The target is a MurNAc-LAA domain-containing protein from Fusobacteriaceae, with the sequence: MKRVVIVPGHSYKDPGAVNESLGITEYEYCLNRTLELLKGDTWDDIDVVLKTRNRSYSELPGEIDSLSPDYILELHLNAANKKAQGSEVLYCRASSRGKRMAEIIQKNLVQRLNLADRGAKSKERKEAGGHILWGTKAPCVIVESFFLDSTRELHRQEVYEALRTSIREIVDKGV

The starting design is a minibinder of 69 residues: MTISPRPSPAEWDRMIRAIEAIVAALEESDEDFDDTLTIRVGNIQIDSPFEGDQLAAARRLLDALRRLA

Modelled complex:
């Protein structure tokens, strides 16, 4: 049994990016994708766990580690200048397993969403996202499925299927 | 013989009822829970779903579960 811990980025109180015209926040979007994975197809060898922040972002890596995950995905949506587009997946620069995860997820995101391929990108501890990527013991990625501030549609089914396919592939390949 | 089941409708409903009970407890109390909470129904596990304003966070989770029911 492999444990995949999925963390919707941000929180209810601090929801991240917002698209007011489509009526959704980054946290709500990512929470819903995670709940779909929990309810989705049967995985007899995978235990998917939803983990939210309990108190603060600073405590989150330790709380994740206490769940003894085999793989960690933190789900996010990008925001910038309301014009940038594309998918990217971030990993710890020191993590070869994180890199392999990110490459699998990025490939599936690009195939399903058909948005610009911004690549799998390594991160240093001091860069944005470094806290969770460097602070967790298991291989960890940050998934930036698309830019919420520039999108014309929410890609709900495509993101769900890209994540579902990626989790299956990561476990099958023994990443 | 047995494939590990995806959440059955009954299991999903039990998760909804567990979150309803947590919402009711938070509505009746003046204080948030201090400890990390783990909610497990069959193969579904949710850990610490109540970051921030616990009542508001639990209500949002409940709404999301109901929409997927």
């Amino acid at each position: 049994m492999k444990r995949v811990v999925i963390v919707p980025g941000h929180s209810y109180k601090d929801p991240g990016a917002v698209n007011e015209s489509l009526g959704i926040t980054e946290y709500e979007y990512c929470l819903n994708r995670t709940l779909e994975l929990l309810k989705g197809d049967t995985w007899d060898d995978i235990d998917v766990v939803l983990k939210t922040r309990n108190r603060s972002y600073s405590e989150l890596p330790g709380e994740i580690d206490s769940l003894s995950p085999d793989y960690i995905l933190e789900l996010h949506l990008n925001a910038a200048n309301k014009k940038a587009q594309g998918s990217e997946v971030l990993y710890c620069r020191a993590s070869s397993r994180g890199k392999r995860m990110a490459e699998i997820i990025q490939k599936n995101l690009v195939q399903r969403l058909n948005l610009a391929d911004r690549g799998a990108k390594s991160k240093e501890r001091k860069e944005a996202g470094g806290h969770i990527l460097w602070g967790t013991k298991a291989p960890c990625v940050i998934v930036e499925s698309f830019f919420l501030d520039s999108t014309r549609e929410l890609h709900r089914q495509e993101v769900y299927e890209a994540l579902r396919t990626s989790i299956r592939e990561i476990v099958d390949k023994g990443v | 013989m047995t494939i590990s089941p995806r959440p059955s409708p009954a299991e999903w409903d039990r998760m909804i009822r567990a979150i309803e009970a947590i919402v009711a407890a938070l509505e009746e109390s003046d204080e948030d829970f201090d400890d990390t909470l783990t909610i497990r129904v069959g193969n579904i596990q949710i850990d610490s779903p109540f970051e921030g304003d616990q009542l508001a966070a639990a209500r949002r989770l409940l709404d999301a579960l109901r929409r997927l029911a």

The site centres on a target strand running from Ile46 to Lys51, with Arg3 nearby. Helices contribute Asn32, Leu35, Glu36, Leu38, Lys39, Glu63 and Leu67, and loops supply Tyr12, Lys13, Trp43, Thr52, Asn54 and Arg55. All structures and binding effects here are computed, not measured. Each variant is made from, and compared with, the best design so far, termed the incumbent. Mutations always refer to the binder.

The first variant introduces p.Asp47Arg + p.Leu68Asp into the second strand and second helix, respectively. The original contacts are unknown, because the starting design cannot be placed reliably on the target. The pair is predicted to be unfavorable to binding. No dependable pose emerges to explain why.

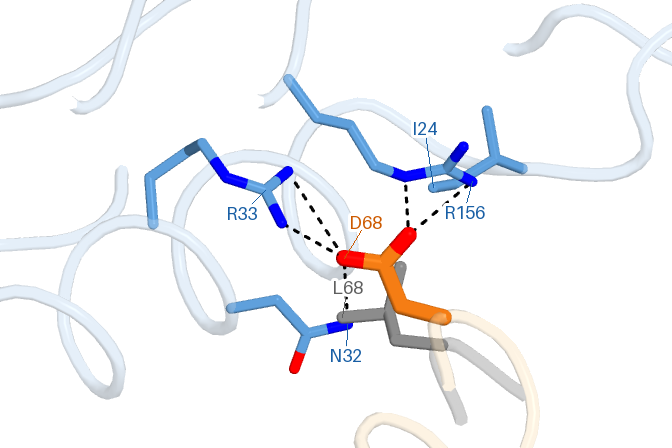
The p.Leu68Asp site, with the old binder laid onto the new pose, shows the old side chain in gray, the new in orange and target Ile24, Asn32, Arg33 and Arg156 in blue. Only one of the repeated predictions is pictured each time, with dashes for its possible hydrogen bonds; a bond that most other predictions lack is treated as absent in the text.

With p.Arg60Ile + p.Leu68Tyr, the second helix gives up a positive charge and acquires an aromatic ring. Relative to the incumbent, the predicted association is essentially unaltered. The binder's position remains uncertain, and neither mutation is kept.

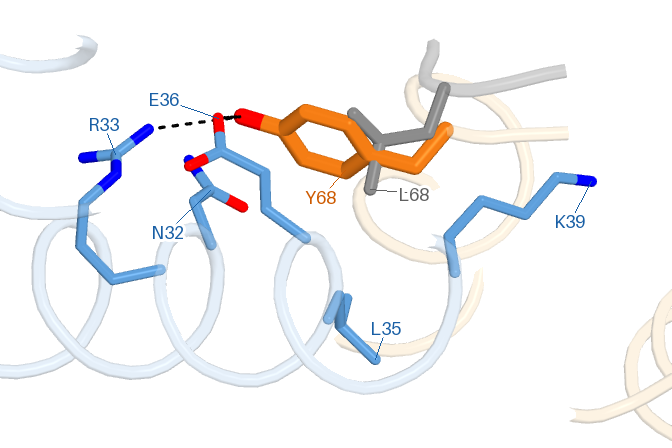
The mutation p.Leu68Tyr is shown with target Asn32, Arg33, Leu35, Glu36 and Lys39.

Through p.Ile46Trp + p.Leu68Lys, the binder takes on bulk in its second strand and charge in its second helix. Its computed affinity falls. Without a credible pose, the fall cannot be traced to either residue.

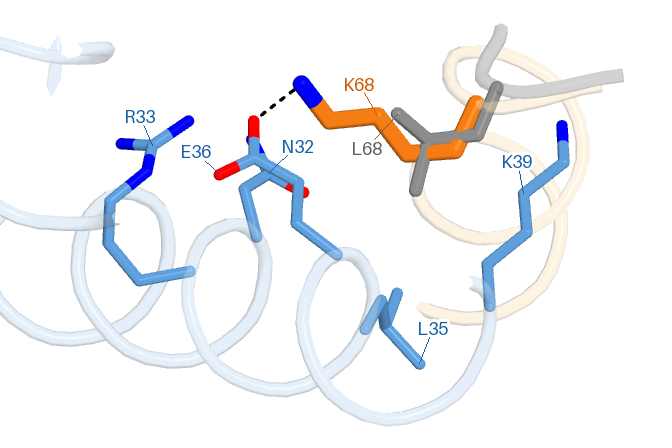
The mutation p.Leu68Lys is shown with target Asn32, Arg33, Leu35, Glu36 and Lys39.

The binder bearing p.Arg67Asn has a short, neutral amide in place of a long, charged side chain on the second helix. It is expected to stick about as well as the incumbent. Its placement is still unresolved, and the starting design stays.

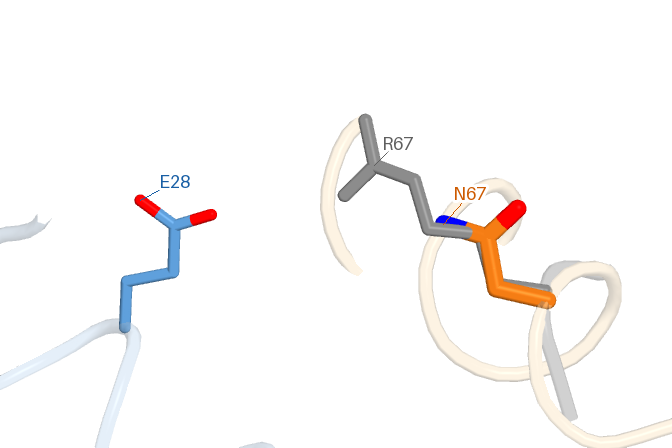
The mutation p.Arg67Asn is shown with target Glu28.

Under p.Pro7Ser + p.Glu51Asp, which alters two loop residues with no assignable contacts, the modelled interface becomes much stronger. A well-defined pose appears, in which binder Ser7 hydrogen-bonds to the backbone of target Lys39. Binder Asp51 rests against and hydrogen-bonds to target Ser11, and forms a salt bridge with target Arg53. Removing proline may free one loop while the shorter acid fits the other to a polar surface, but their contributions cannot be separated. Both are carried forward.

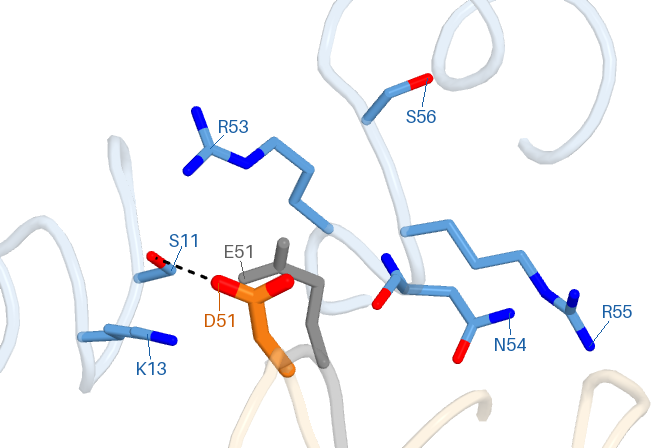
The mutation p.Glu51Asp is shown with target Ser11, Lys13, Arg53, Asn54, Arg55 and Ser56.

The next variant carries p.Asp47Glu + p.Leu68Gln. Binder Asp47 pairs its backbone with target Leu50 and Thr52, touches target Lys51 and Leu67, and forms a salt bridge with that lysine. Binder Leu68 lies against target Leu35 and Glu36, with a backbone hydrogen bond to target Lys39. In the prediction, the combination seems highly unfavorable to binding. The pose is no longer reliable, perhaps because the strand and helix contacts are disturbed together.

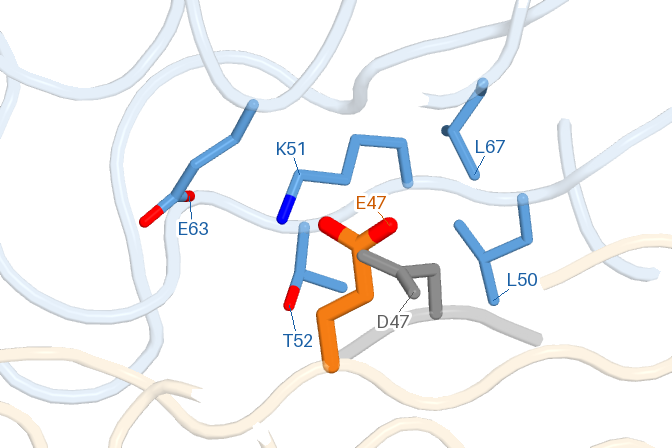
The mutation p.Asp47Glu, with the variant laid onto the earlier design's pose, is shown with target Leu50, Lys51, Thr52, Glu63 and Leu67.

Alone, p.Asp47Glu lengthens the acid facing target Lys51 by one methylene group. Relative to the incumbent, it weakens the predicted association. Binder Glu47 retains the backbone pairing and packing but lacks the salt bridge. Binder Met1 and Asp34 also lose their respective contacts with target Arg168 and Arg55. These losses, with no compensating gain, plausibly account for the result in this background.

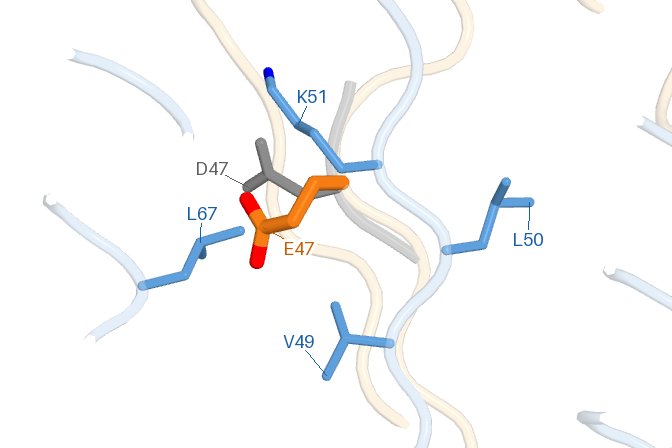
The mutation p.Asp47Glu is shown with target Val49, Leu50, Lys51 and Leu67.

Through p.Glu11Gln + p.Leu68Gln, the binder is modified at a first-helix residue with no stable target contact and at the leucine beside target Leu35 and Glu36. Its computed affinity holds roughly steady, and the pair is not adopted. Binder Gln11 finds no regular partner. Binder Gln68 keeps the contacts with target Leu35 and Lys39 and hydrogen-bonds to the backbone of target Asn32, possibly making up for some lost packing.

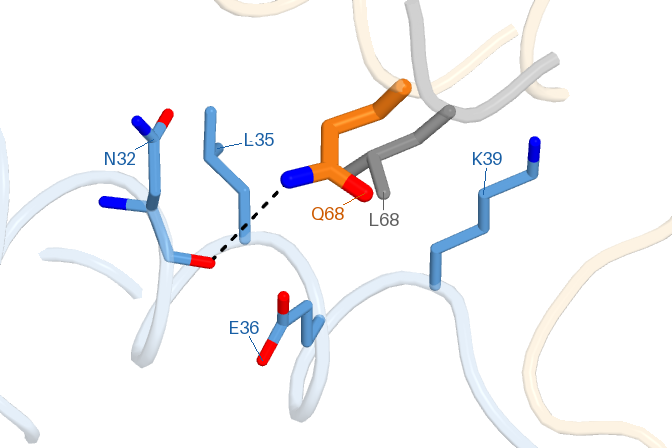
The mutation p.Leu68Gln is shown with target Asn32, Leu35, Glu36 and Lys39.

In p.Phe50Leu + p.Leu68Gln, the same helix mutation accompanies replacement of a loop phenylalanine that only grazes target Thr52 and Asn54. This binder is predicted to stick far worse than the incumbent, and its pose becomes uncertain. Since binder Gln68 is tolerated in the preceding variant, suspicion falls on the missing ring or on the combination. The ring's slight contacts do not explain so large an effect.

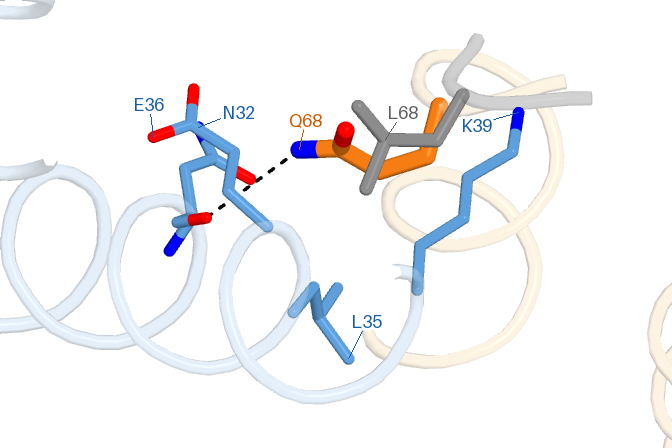
The p.Leu68Gln site of this variant is drawn with target Asn32, Leu35, Glu36 and Lys39.

The pair p.Ile19Leu + p.Asp47Glu changes a first-helix residue with no persistent target contact and the aspartate bridged to target Lys51. Under these mutations, the modelled interface becomes much stronger, and both enter the incumbent. Binder Leu19 makes no steady contact either, and Glu47 again lacks the salt bridge. However, binder Asn43 and Gln45 now pair with the backbone of target Val48, and Asn43 also bonds to that of target Trp43, while contacts with target Ser11, Arg55 and Arg168 are lost. Because p.Asp47Glu alone is unfavorable, Leu19 makes the difference here, perhaps by repacking the binder so that its strand pairs over a longer stretch.

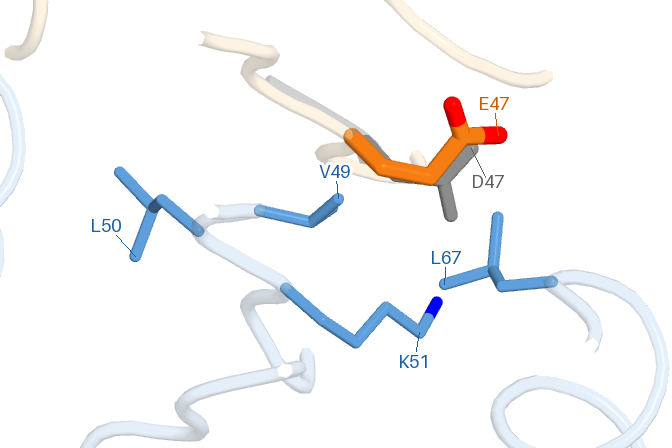
The p.Asp47Glu site of this variant is drawn with target Val49, Leu50, Lys51 and Leu67.

The single mutation p.Glu11Gln neutralizes a residue that now brushes target Thr42. Placed in the incumbent, it is predicted to favor binding, and it is retained. Binder Gln11 has no lasting target contact, but binder Asn43 gains a hydrogen bond to the backbone of target Ile46, suggesting an indirect benefit. The earlier neutral result may reflect the accompanying p.Leu68Gln or the different background.

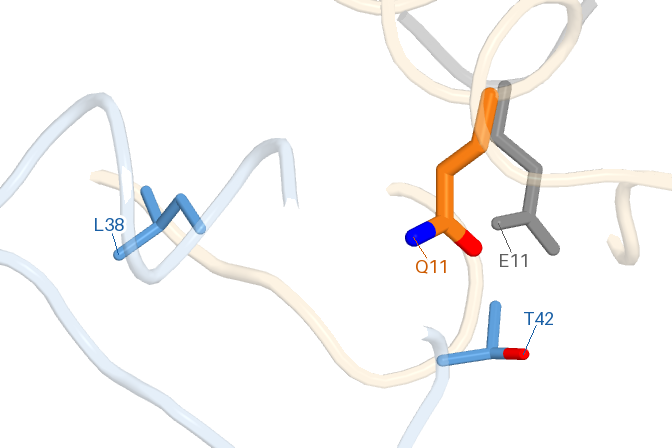
The mutation p.Glu11Gln is shown with target Leu38 and Thr42.

The pair p.Trp12Tyr + p.Leu65Tyr alters both helices. Binder Trp12 lies against target Leu35, Leu38 and Lys39, and binder Leu65 also meets target Leu35. Relative to the incumbent, the mutations greatly weaken the predicted association, leaving no trustworthy pose. This largely nonpolar patch may fit the shape and hydroxyl of tyrosine poorly, though either mutation could be responsible.

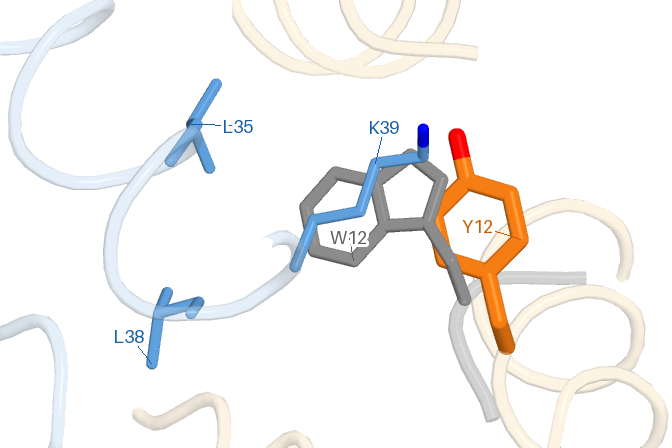
The mutation p.Trp12Tyr is shown with target Leu35, Leu38 and Lys39.

The binder is next modified through p.Gln45Lys + p.Asp51Trp. Its Gln45 pairs with the backbone of target Val48 and Leu50 and touches Val49, while its Asp51 contacts target Asn54 and now forms a salt bridge with target Lys13. Computed affinity falls sharply, and the binder can no longer be placed with confidence. Tryptophan cannot preserve that salt bridge, and the added lysine may be unwelcome near the site's basic residues.

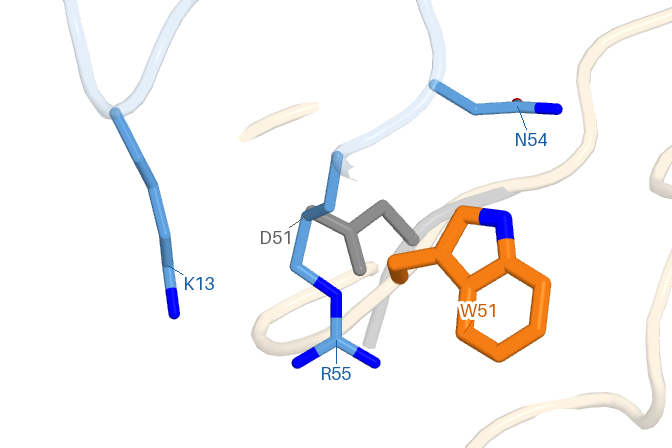
The mutation p.Asp51Trp is shown with target Lys13, Asn54 and Arg55.

With p.Phe50Tyr + p.Gly52Pro, two loop residues change that only skim target Arg55 and Lys13, respectively. The resulting binder is expected to stick far worse than the incumbent. Its Tyr50 settles against target Arg55 and its Pro52 has no stable partner, while its Glu47 and Ser48 lose their packing against target Lys51 and Thr52. Proline's rigidity or the ring's new contact may distort the loop and shift the adjoining strand.

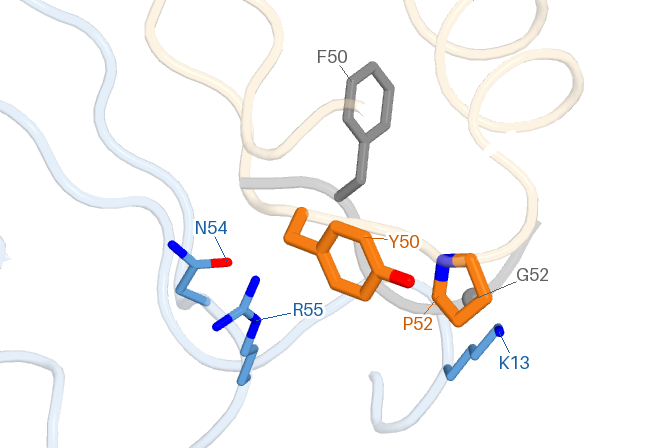
The mutations p.Phe50Tyr + p.Gly52Pro are shown with target Lys13, Asn54 and Arg55.

Under p.Leu65Met, which replaces a branched side chain touching target Leu35 with a flexible one, the modelled interface becomes neither clearly stronger nor weaker. Methionine preserves the contact, probably because it is similarly sized and nonpolar, although binder Asn43 loses its bond to target Ile46. The incumbent keeps leucine.

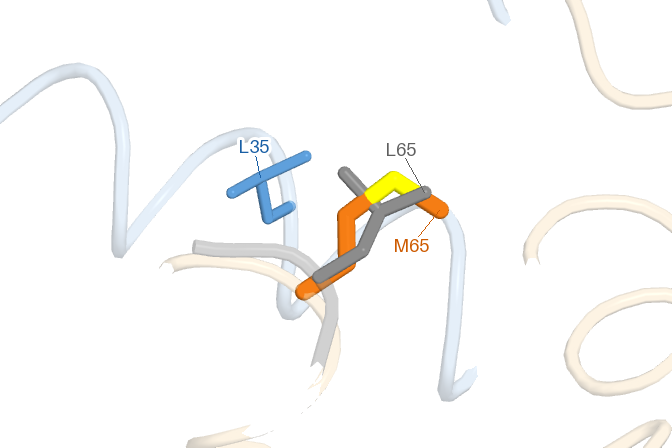
The mutation p.Leu65Met is shown with target Leu35.

The pair p.Arg40Trp + p.Gln45Trp puts a large ring on each strand. Binder Arg40 forms a salt bridge with target Asp47 while lying near the like charge of target Arg3, and binder Gln45 pairs with target Val48 and Leu50. The combination is predicted to be highly unfavorable to binding. Binder Trp40 makes no stable contact, and binder Trp45 touches target Val49 and Leu67 but pairs only with Leu50. Binder Asn43 loses its bonds to target Trp43, Ile46 and Val48. New contacts with target Tyr12, Glu28 and Thr42 apparently cannot compensate for the shortened pairing and lost salt bridge.

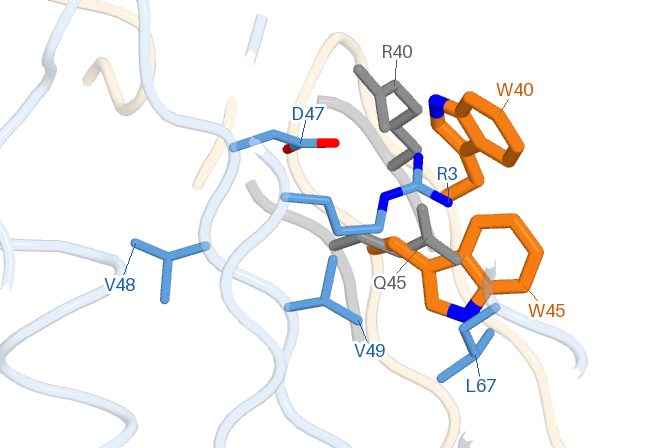
The mutations p.Arg40Trp + p.Gln45Trp are shown with target Arg3, Asp47, Val48, Val49 and Leu67.

The best design overall, predicted to bind far better than the start, carries p.Pro7Ser + p.Glu11Gln + p.Ile19Leu + p.Asp47Glu + p.Glu51Asp: MTISPRSSPAQWDRMIRALEAIVAALEESDEDFDDTLTIRVGNIQIESPFDGDQLAAARRLLDALRRLA

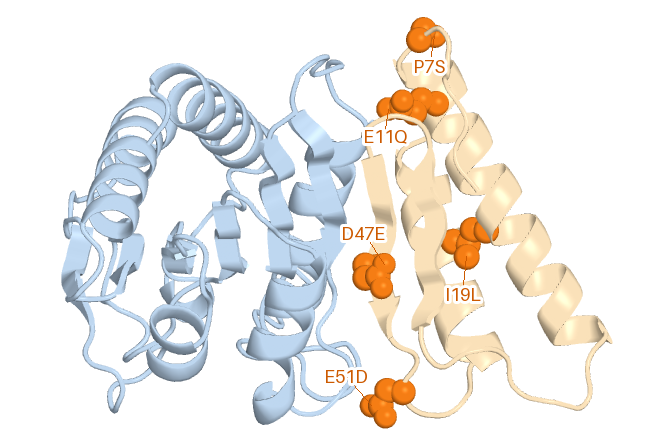
The final complex is shown with the target in pale blue, the binder in pale orange and the side chains that differ from the start as orange spheres.

Against this target, the predictions favor extended backbone pairing, in which binder Asn43, Gln45 and Glu47 engage target Val48, Leu50 and Thr52. Nonpolar side chains accompany it: binder Ile44 and Ile46 meet target Leu38 and Leu50, and binder Trp12, Leu65 and Leu68 gather around target Leu35, with methionine acceptable at position 65. Complementary charges line the edges, where binder Asp35, Arg40 and Asp51 face target Arg55, Asp47 and Lys13, respectively. Away from direct contact, the binder benefits from neutral Gln11 and from Leu19, without which Glu47 is disfavored.

The predictions discourage tyrosines at binder positions 12 and 65, tryptophans in place of the salt-bridging residues, and remodelling of the binder's Phe50 and Gly52 loop. Each of these cautions rests on paired mutations, so it applies most securely to the combinations tried.